# Editing a minibinder against RNA polymerase sigma-70

The binder covered a mostly helical surface of bacterial RNA polymerase subunit sigma-70, where leucines, isoleucines and aromatic residues lay among charged side chains. The 66-residue minibinder met it with a helix, the following loop and two strands.

Target: MSIKTKEELFEEVYTDYRLRIYRICYGYIYEKEQVEDLFQEIMINIWNSLDKFKGDSSIGTWTYKVAVNTALLYNRNTKQYKKIRWAANEINTFAAFSNPNDKIQMESRLNHLGRSISELDKQDRLIISLILEGQTYEQVAEIVGITTNYVGVKVTRIKKQLYELLKKYSNE

Starting binder: DIESEIVEEGGRLRPTLRFRFQGEPYRWVREADANDPEDPEDARHALFVFAFAVRVLLTFGLPPFQ

The predicted pose of the binder on its target:
């Protein structure tokens, strides 16, 4: 019916995907200022690329391609992320039925998991993030530019790698 | 599923996550960065960082260490 303006398309992307994009950024870079910088760079690139969107894929798939490509080209030091991201919090549960020892182990495990994720290859962190956003292996493959079978291989390797790192850090 | 909120207590922002893992309920509370306790961005940042780890745990089925 009516043709949407670039501004209207951008507003739809922002409304529907901004939190998803933020989640991808936090899975990729953990320093607060770098997350904000990467997010803004992604939104600028989405804006600058909207004229090229031709509907060959869904707007969501296209949005994720722009986000992933921007993140991979984002050339900032990532070694700081493991210190800044590991804040241990007090566990305060309302569930009186929880075993206190299990809560302490869960908190420690979650902190170690975040550290483990930060040590994965950049592409692997983005693959995790896309799966968390509900993308199928075929969609992930299209977004990242690899085969669907290779996504499956990477997911298996990522799971094994995270398990080994989590086990390692739990032992000190 | 994961439920999140930011609770204000005594002038401090306290991001809170609630989730179930293997049938057990958890409530995880993190204090915002003490450098700027009134900054909503610090509270949101803490929430996203911790929630990401929880989402990985729940989605990939990584076993908790016992």
């Amino acid at each position: 019916m009516s043709i949407k303006t670039k501004e209207e398309l951008f507003e739809e992307v922002y409304t529907d995907y901004r939190l998803r994009i933020y989640r991808i950024c936090y899975g990729y870079i953990y320093e607060k200022e770098q997350v904000e910088d990467l997010f803004q760079e992604i939104m600028i690139n989405i804006w600058n690329s909207l004229d090229k969107f031709k509907g060959d894929s869904s707007i969501g798939t296209w949005t994720y391609k722009v986000a992933v490509n921007t993140a991979l080209l984002y050339n900032r030091n990532t070694k700081q992320y493991k210190k800044i991201r590991w804040a241990a919090n007090e566990i305060n549960t309302f569930a009186a039925f929880s075993n206190p020892n299990d809560k302490i182990q869960m908190e420690s495990r979650l902190n170690h998991l975040g550290r483990s994720i930060s040590e994965l290859d950049k592409q692997d962190r983005l693959i995790i993030s896309l799966i968390l956003e509900g993308q199928t292996y075929e969609q992930v493959a299209e977004i990242v530019g690899i085969t669907t079978n290779y996504v499956g291989v990477k997911v298996t390797r990522i799971k094994k790698q995270l398990y080994e790192l989590l086990k390692k850090y739990s032992n000190e | 599923d994961i439920e999140s909120e930011i609770v204000e207590e005594g002038g401090r922002l306290r991001p809170t996550l609630r989730f179930r893992f293997q049938g057990e309920p958890y409530r995880w509370v993190r204090e915002a960065d003490a450098n700027d306790p009134e900054d909503p961005e610090d509270a949101r940042h803490a929430l996203f960082v911790f929630a990401f780890a929880v989402r990985v745990l729940l989605t990939f089925g990584l076993p908790p260490f016992q």

All structures and binding outcomes here were computed predictions, not assay measurements. Each design was made from the best design so far and compared with it. Edited residues belong to the binder, and their contact partners to the target.

## R27K and R55W

Arg27, on a strand, grazed Thr93 and Phe94. Arg55, on the helix, sat near Arg23, formed a salt bridge with Glu133, and packed against Leu132 while hydrogen bonding to its backbone. One would expect this variant to bind far more weakly. It had no reliable pose. Losing Arg55's polar contacts seemed the likelier cause, though neither edit was tested alone.

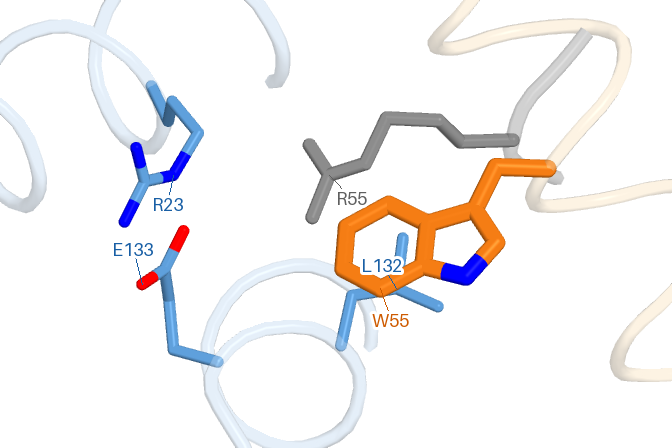
R55W beside target Arg23, Leu132 and Glu133, with the old side chain gray, the new one orange and target residues blue. Only one of the repeated predictions is pictured each time, with dashes for its possible hydrogen bonds; the discussion ignores those that don't recur across predictions.

## F19Q

Phe19, on another strand, only brushed Met106 and Leu110. With glutamine there, predicted affinity fell, and the binder found no convincing placement. Such light contact hardly explained this, so the ring may also have supported the binder's fold.

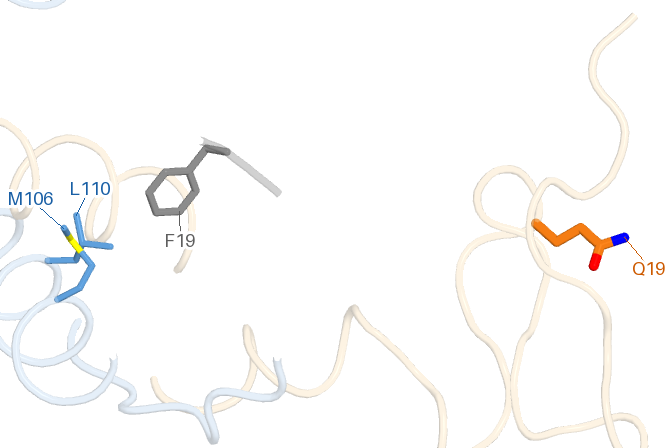
F19Q overlaid on the earlier pose, with target Met106 and Leu110.

## H45W

His45, on the helix, lay against Tyr26, Glu31 and Lys32, hydrogen bonding to Tyr26 and the Tyr30 backbone. With H45W in place, the modeled target was engaged about as well as before. Tryptophan touched Tyr22, Tyr26, Lys32 and Val35, apparently trading hydrogen bonds for nonpolar contact.

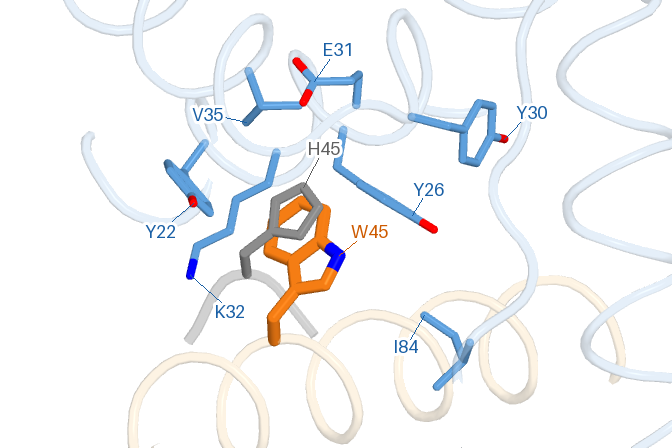
H45W with target Tyr22, Tyr26, Tyr30 and Lys32.

## L57V and L62V

Helix residue Leu57 touched Met106 and Leu110, and loop residue Leu62 touched Leu113 and Leu162. Following these edits, the binder was predicted to hold about as tightly. Val57 met Leu113 and Val62 kept Leu162, suggesting that smaller hydrophobes sufficed.

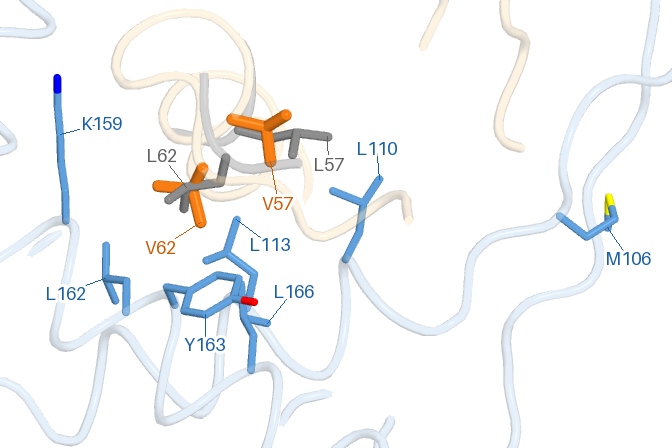
L57V and L62V with target Met106, Leu110, Leu113 and Leu162.

## V56T and P63E

Val56 rested on Leu113 and Ile117. Pro63 touched Tyr163, and its backbone hydrogen bonded to Arg109. When both edits were modeled, the complex was essentially unaffected. Threonine, shaped like valine, kept Ile117, and a salt bridge from Glu63 to Arg109 perhaps offset the losses.

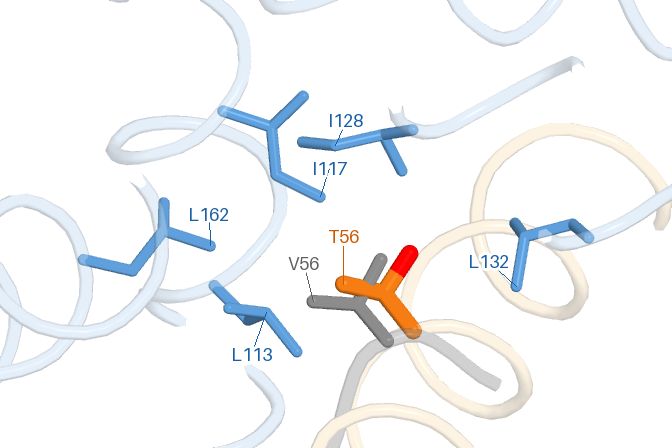
V56T with target Leu113 and Ile117.

## D42Y

Asp42 formed a salt bridge with Lys32. The tyrosine variant was predicted to be about equally able to bind. Tyr42 only skimmed Lys32, and binder Asp39 lost its bridge too, so these charge pairs looked dispensable.

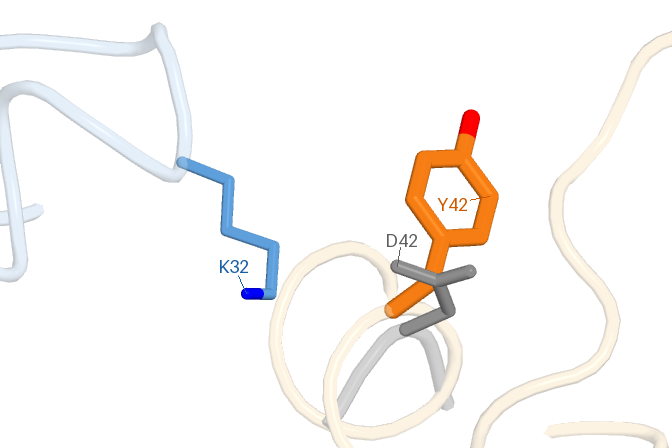
D42Y beside target Lys32.

## W28N

Strand residue Trp28 leaned on Glu107. One would expect the W28N variant to bind more weakly. Asparagine made no lasting contact and the binder moved, perhaps because a small polar group could not replace the ring's nonpolar surface.

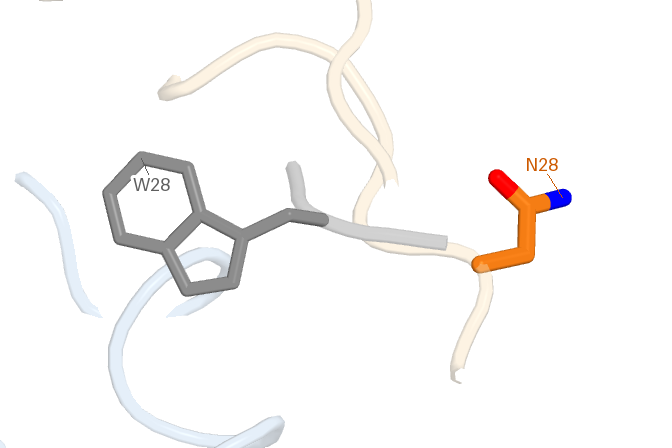
W28N with the old binder overlaid on the new pose and no target residue near enough to draw.

## R27E

Arg27 had only glancing contact with Thr93 and Phe94. Once R27E was in the sequence, predicted affinity rose, making this the best design so far. Glu27 merely brushed Phe94, so its contacts did not explain the gain. Removing the positive charge may have helped, and binder Glu41 also no longer sat near the like-charged target Glu36.

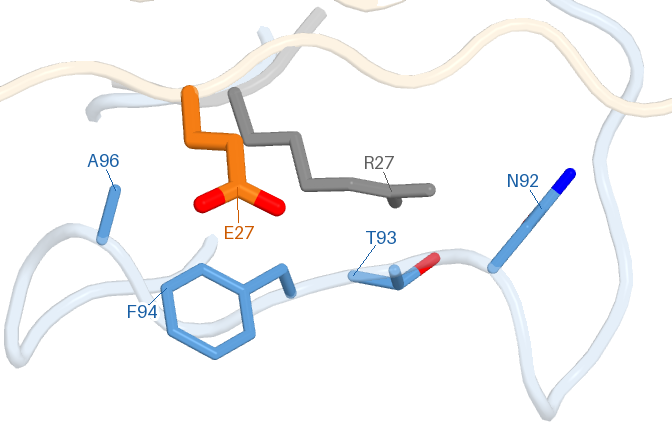
R27E near target Thr93 and Phe94.

## E27L and L62F

Glu27 grazed Phe94, while Leu62 now lay on Leu162 and Leu166. With these edits in place, computed engagement was about the same, and Glu27 and Leu62 stayed. Leu27 reached Phe97, and Phe62 added Leu113 and Tyr163. Position 62 seemed to accept hydrophobes of very different sizes.

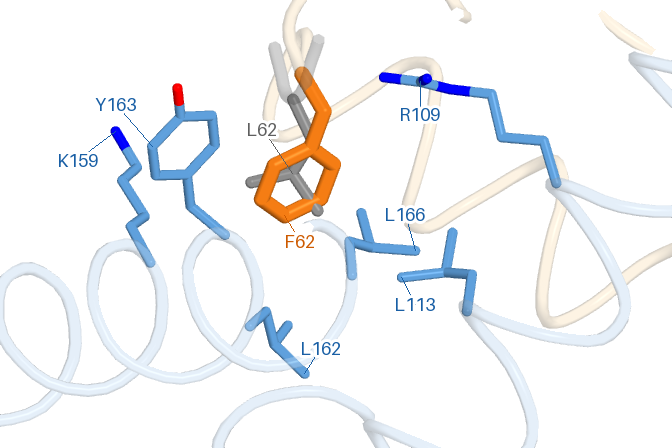
L62F with target Leu113, Leu162, Tyr163 and Leu166.

## W28I and F65L

Trp28 now touched Trp86, Met106 and Glu107, and loop residue Phe65 touched Arg109. Following both edits, the binder was expected to hold about as tightly. Ile28 kept Trp86, while Leu65 kept Arg109 and added Ser170. Unlike asparagine, isoleucine may have preserved enough nonpolar contact.

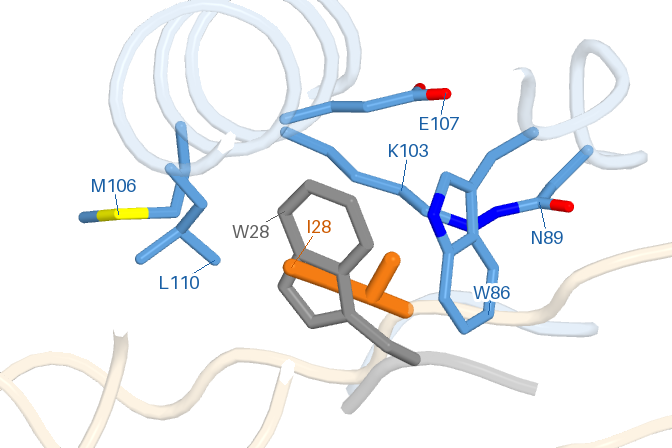
W28I with target Trp86, Met106 and Glu107.

## A32W and F48W

Loop residue Ala32 had no consistent partner, and helix residue Phe48 lay against Tyr26. When the tryptophans were modeled, complex stability barely changed. Trp32 stayed off the target, while Trp48 spread over Leu19, Tyr22, Arg23 and Tyr26. Extra bulk there apparently bought little.

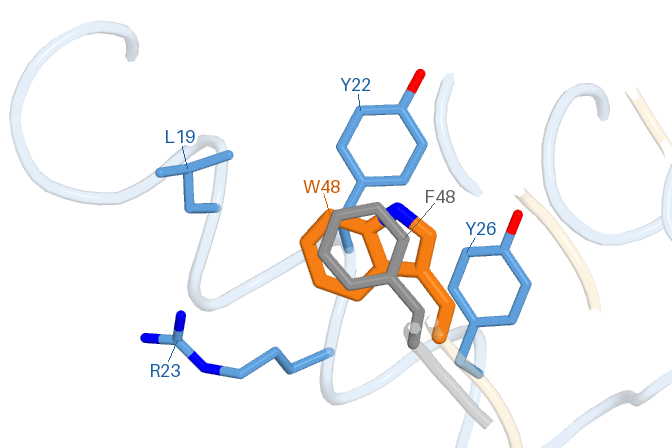
F48W with target Leu19, Tyr22, Arg23 and Tyr26.

## A53V and R55K

Ala53, on the helix, scarcely reached Leu110 and Leu113, while Arg55 held Leu132 and Glu133. This variant was predicted to be just about as able to bind. Val53 settled against Leu110, Leu113 and Gly114. Lys55 still touched Leu132 but lost the hydrogen bond and salt bridge, so a gain and a loss may have canceled.

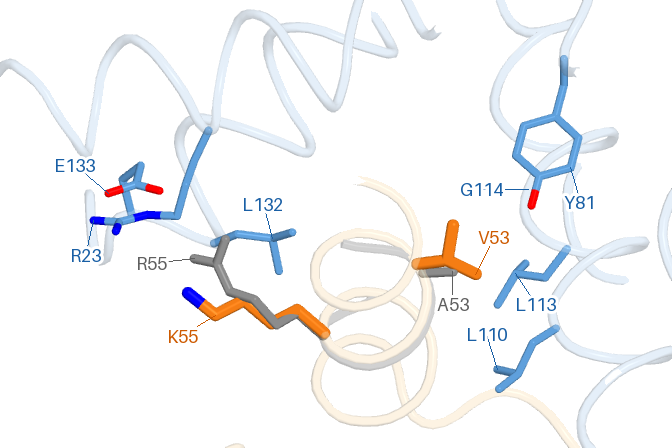
A53V and R55K with target Leu110, Leu113, Gly114, Leu132 and Glu133.

## F50V and A53L

Helix residue Phe50 covered Ile84, Trp86 and Leu110, while Ala53 fell just short of Leu110 and Leu113. One would expect this variant to bind more tightly, and it became the best design so far. The binder shifted, with Leu53 against Trp86, Leu110, Leu113 and Gly114, and Val50 just brushing Glu90 and Ile91. Shrinking one side chain may have let the other seat, although their effects were not separated.

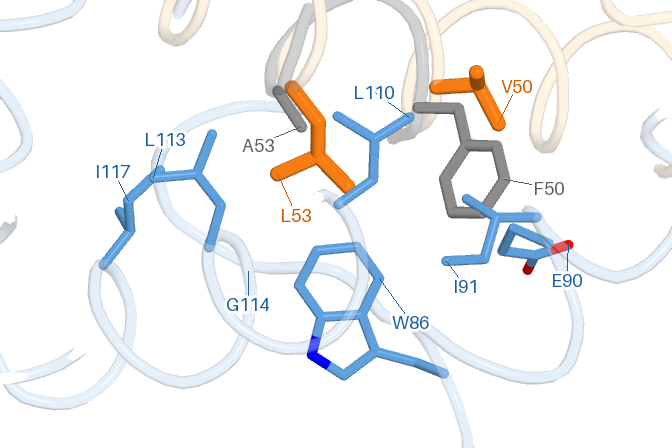
F50V and A53L with target Trp86, Leu110, Leu113 and Gly114.

## F19M and W28I

Phe19 now rested on Met106, and Trp28 hydrogen bonded to Thr93 and the Glu90 backbone. Once both edits were in, predicted affinity dropped. The binder moved, Ile28 met Phe94, and Met19 lost Met106, as did binder Phe21 and Tyr26. W28I had been tolerated earlier, which cast suspicion on F19M, though the pose had since changed.

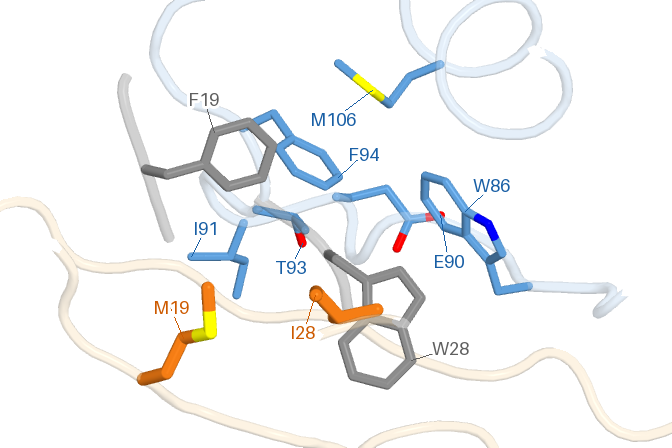
F19M and W28I with target Glu90, Thr93, Phe94 and Met106.

## F60E

Phe60, late in the helix, nestled against Ile128, Ile131 and Lys159. With F60E in place, the modeled target was engaged far worse. Glu60 found no stable partner, even with Lys159 available, and the pose changed. A carboxylate probably could not shed its water to sit against those isoleucines.

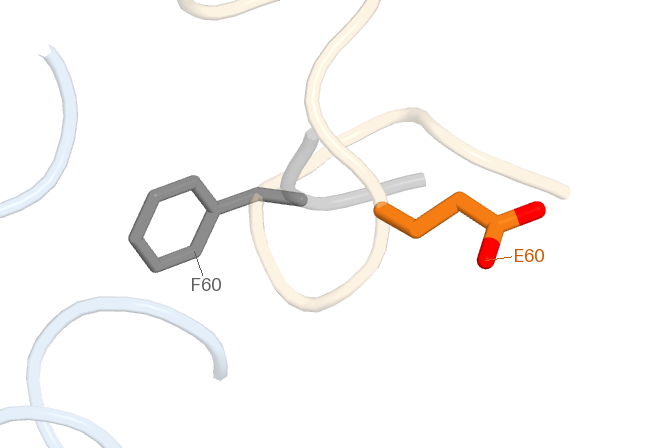
F60E with the old binder overlaid on the new pose and no target residue within drawing range.

## E41S and F48E

Glu41, early in the helix, again sat near the like-charged Glu36, and Phe48 touched Arg23 and Tyr26. Following these edits, the binder was predicted to hold more tightly, and both were carried forward. Ser41 hydrogen bonded to Lys32, and Glu48 kept Tyr26. Relieved repulsion and an acid in Arg23's neighborhood could each have helped, though no salt bridge to Arg23 appeared.

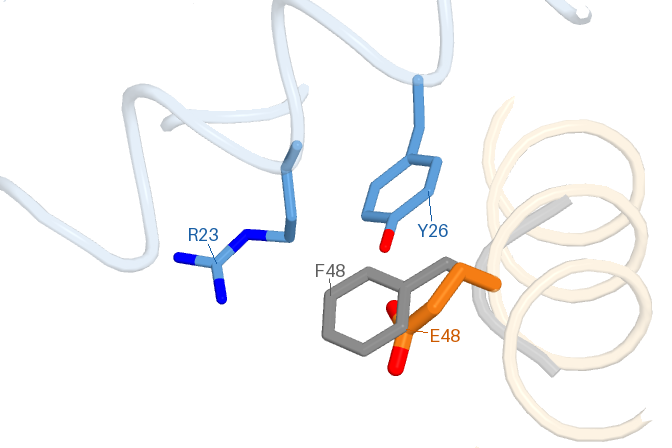
F48E with target Arg23 and Tyr26.

## F19I and V49Y

Phe19 touched Met106, and helix residue Val49 touched Tyr30. When these edits were modeled, the complex was greatly destabilized. Ile19 lost its contact, Tyr49 met Lys82 and Ile84, and the binder shifted. Tyrosine may have been too bulky, but losing Phe19 could also have contributed.

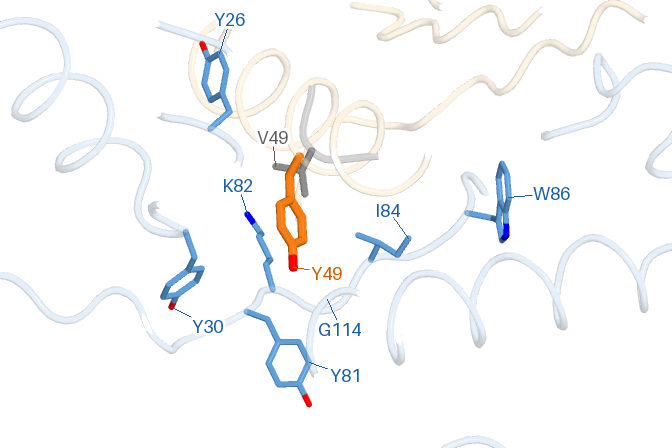
V49Y with target Tyr30, Lys82 and Ile84.

## What the predictions favor

The best design overall carried R27E, E41S, F48E, F50V and A53L. It had a confidently modeled interface and was predicted to bind far better than the start.

Final binder: DIESEIVEEGGRLRPTLRFRFQGEPYEWVREADANDPEDPSDARHALEVVAFLVRVLLTFGLPPFQ

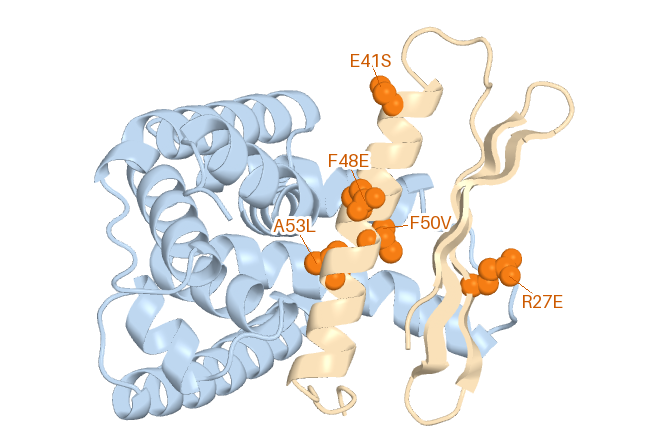
The final complex, with the target pale blue, the binder pale orange and side chains differing from the start as orange spheres.

The predictions favored a hydrophobic helix face. Binder Phe52 spanned target Tyr30, Ile117, Ile128 and Leu132, while binder Leu53, paired with the smaller Val50, reached target Leu110, Leu113 and Gly114. Binder Phe60 covered target Ile128 and Ile131, where an acid was heavily penalized.

On the strands, the models favored binder Phe19, which joined Phe21 and Tyr26 against target Met106. Every design replacing it was predicted to bind worse. Binder position 28 suited a sizable nonpolar side chain, and position 27 did better without a positive charge.

Toward target Arg23, Lys32 and Glu36, the favored pair was a small neutral residue at binder position 41 and an acid at 48. Binder Arg55 paired with target Glu133, though lysine was tolerated alongside A53V. Binder positions 42, 45, 57 and 62 were forgiving. Large aromatics at 49 or 55 looked best avoided, although each was tried only with another edit.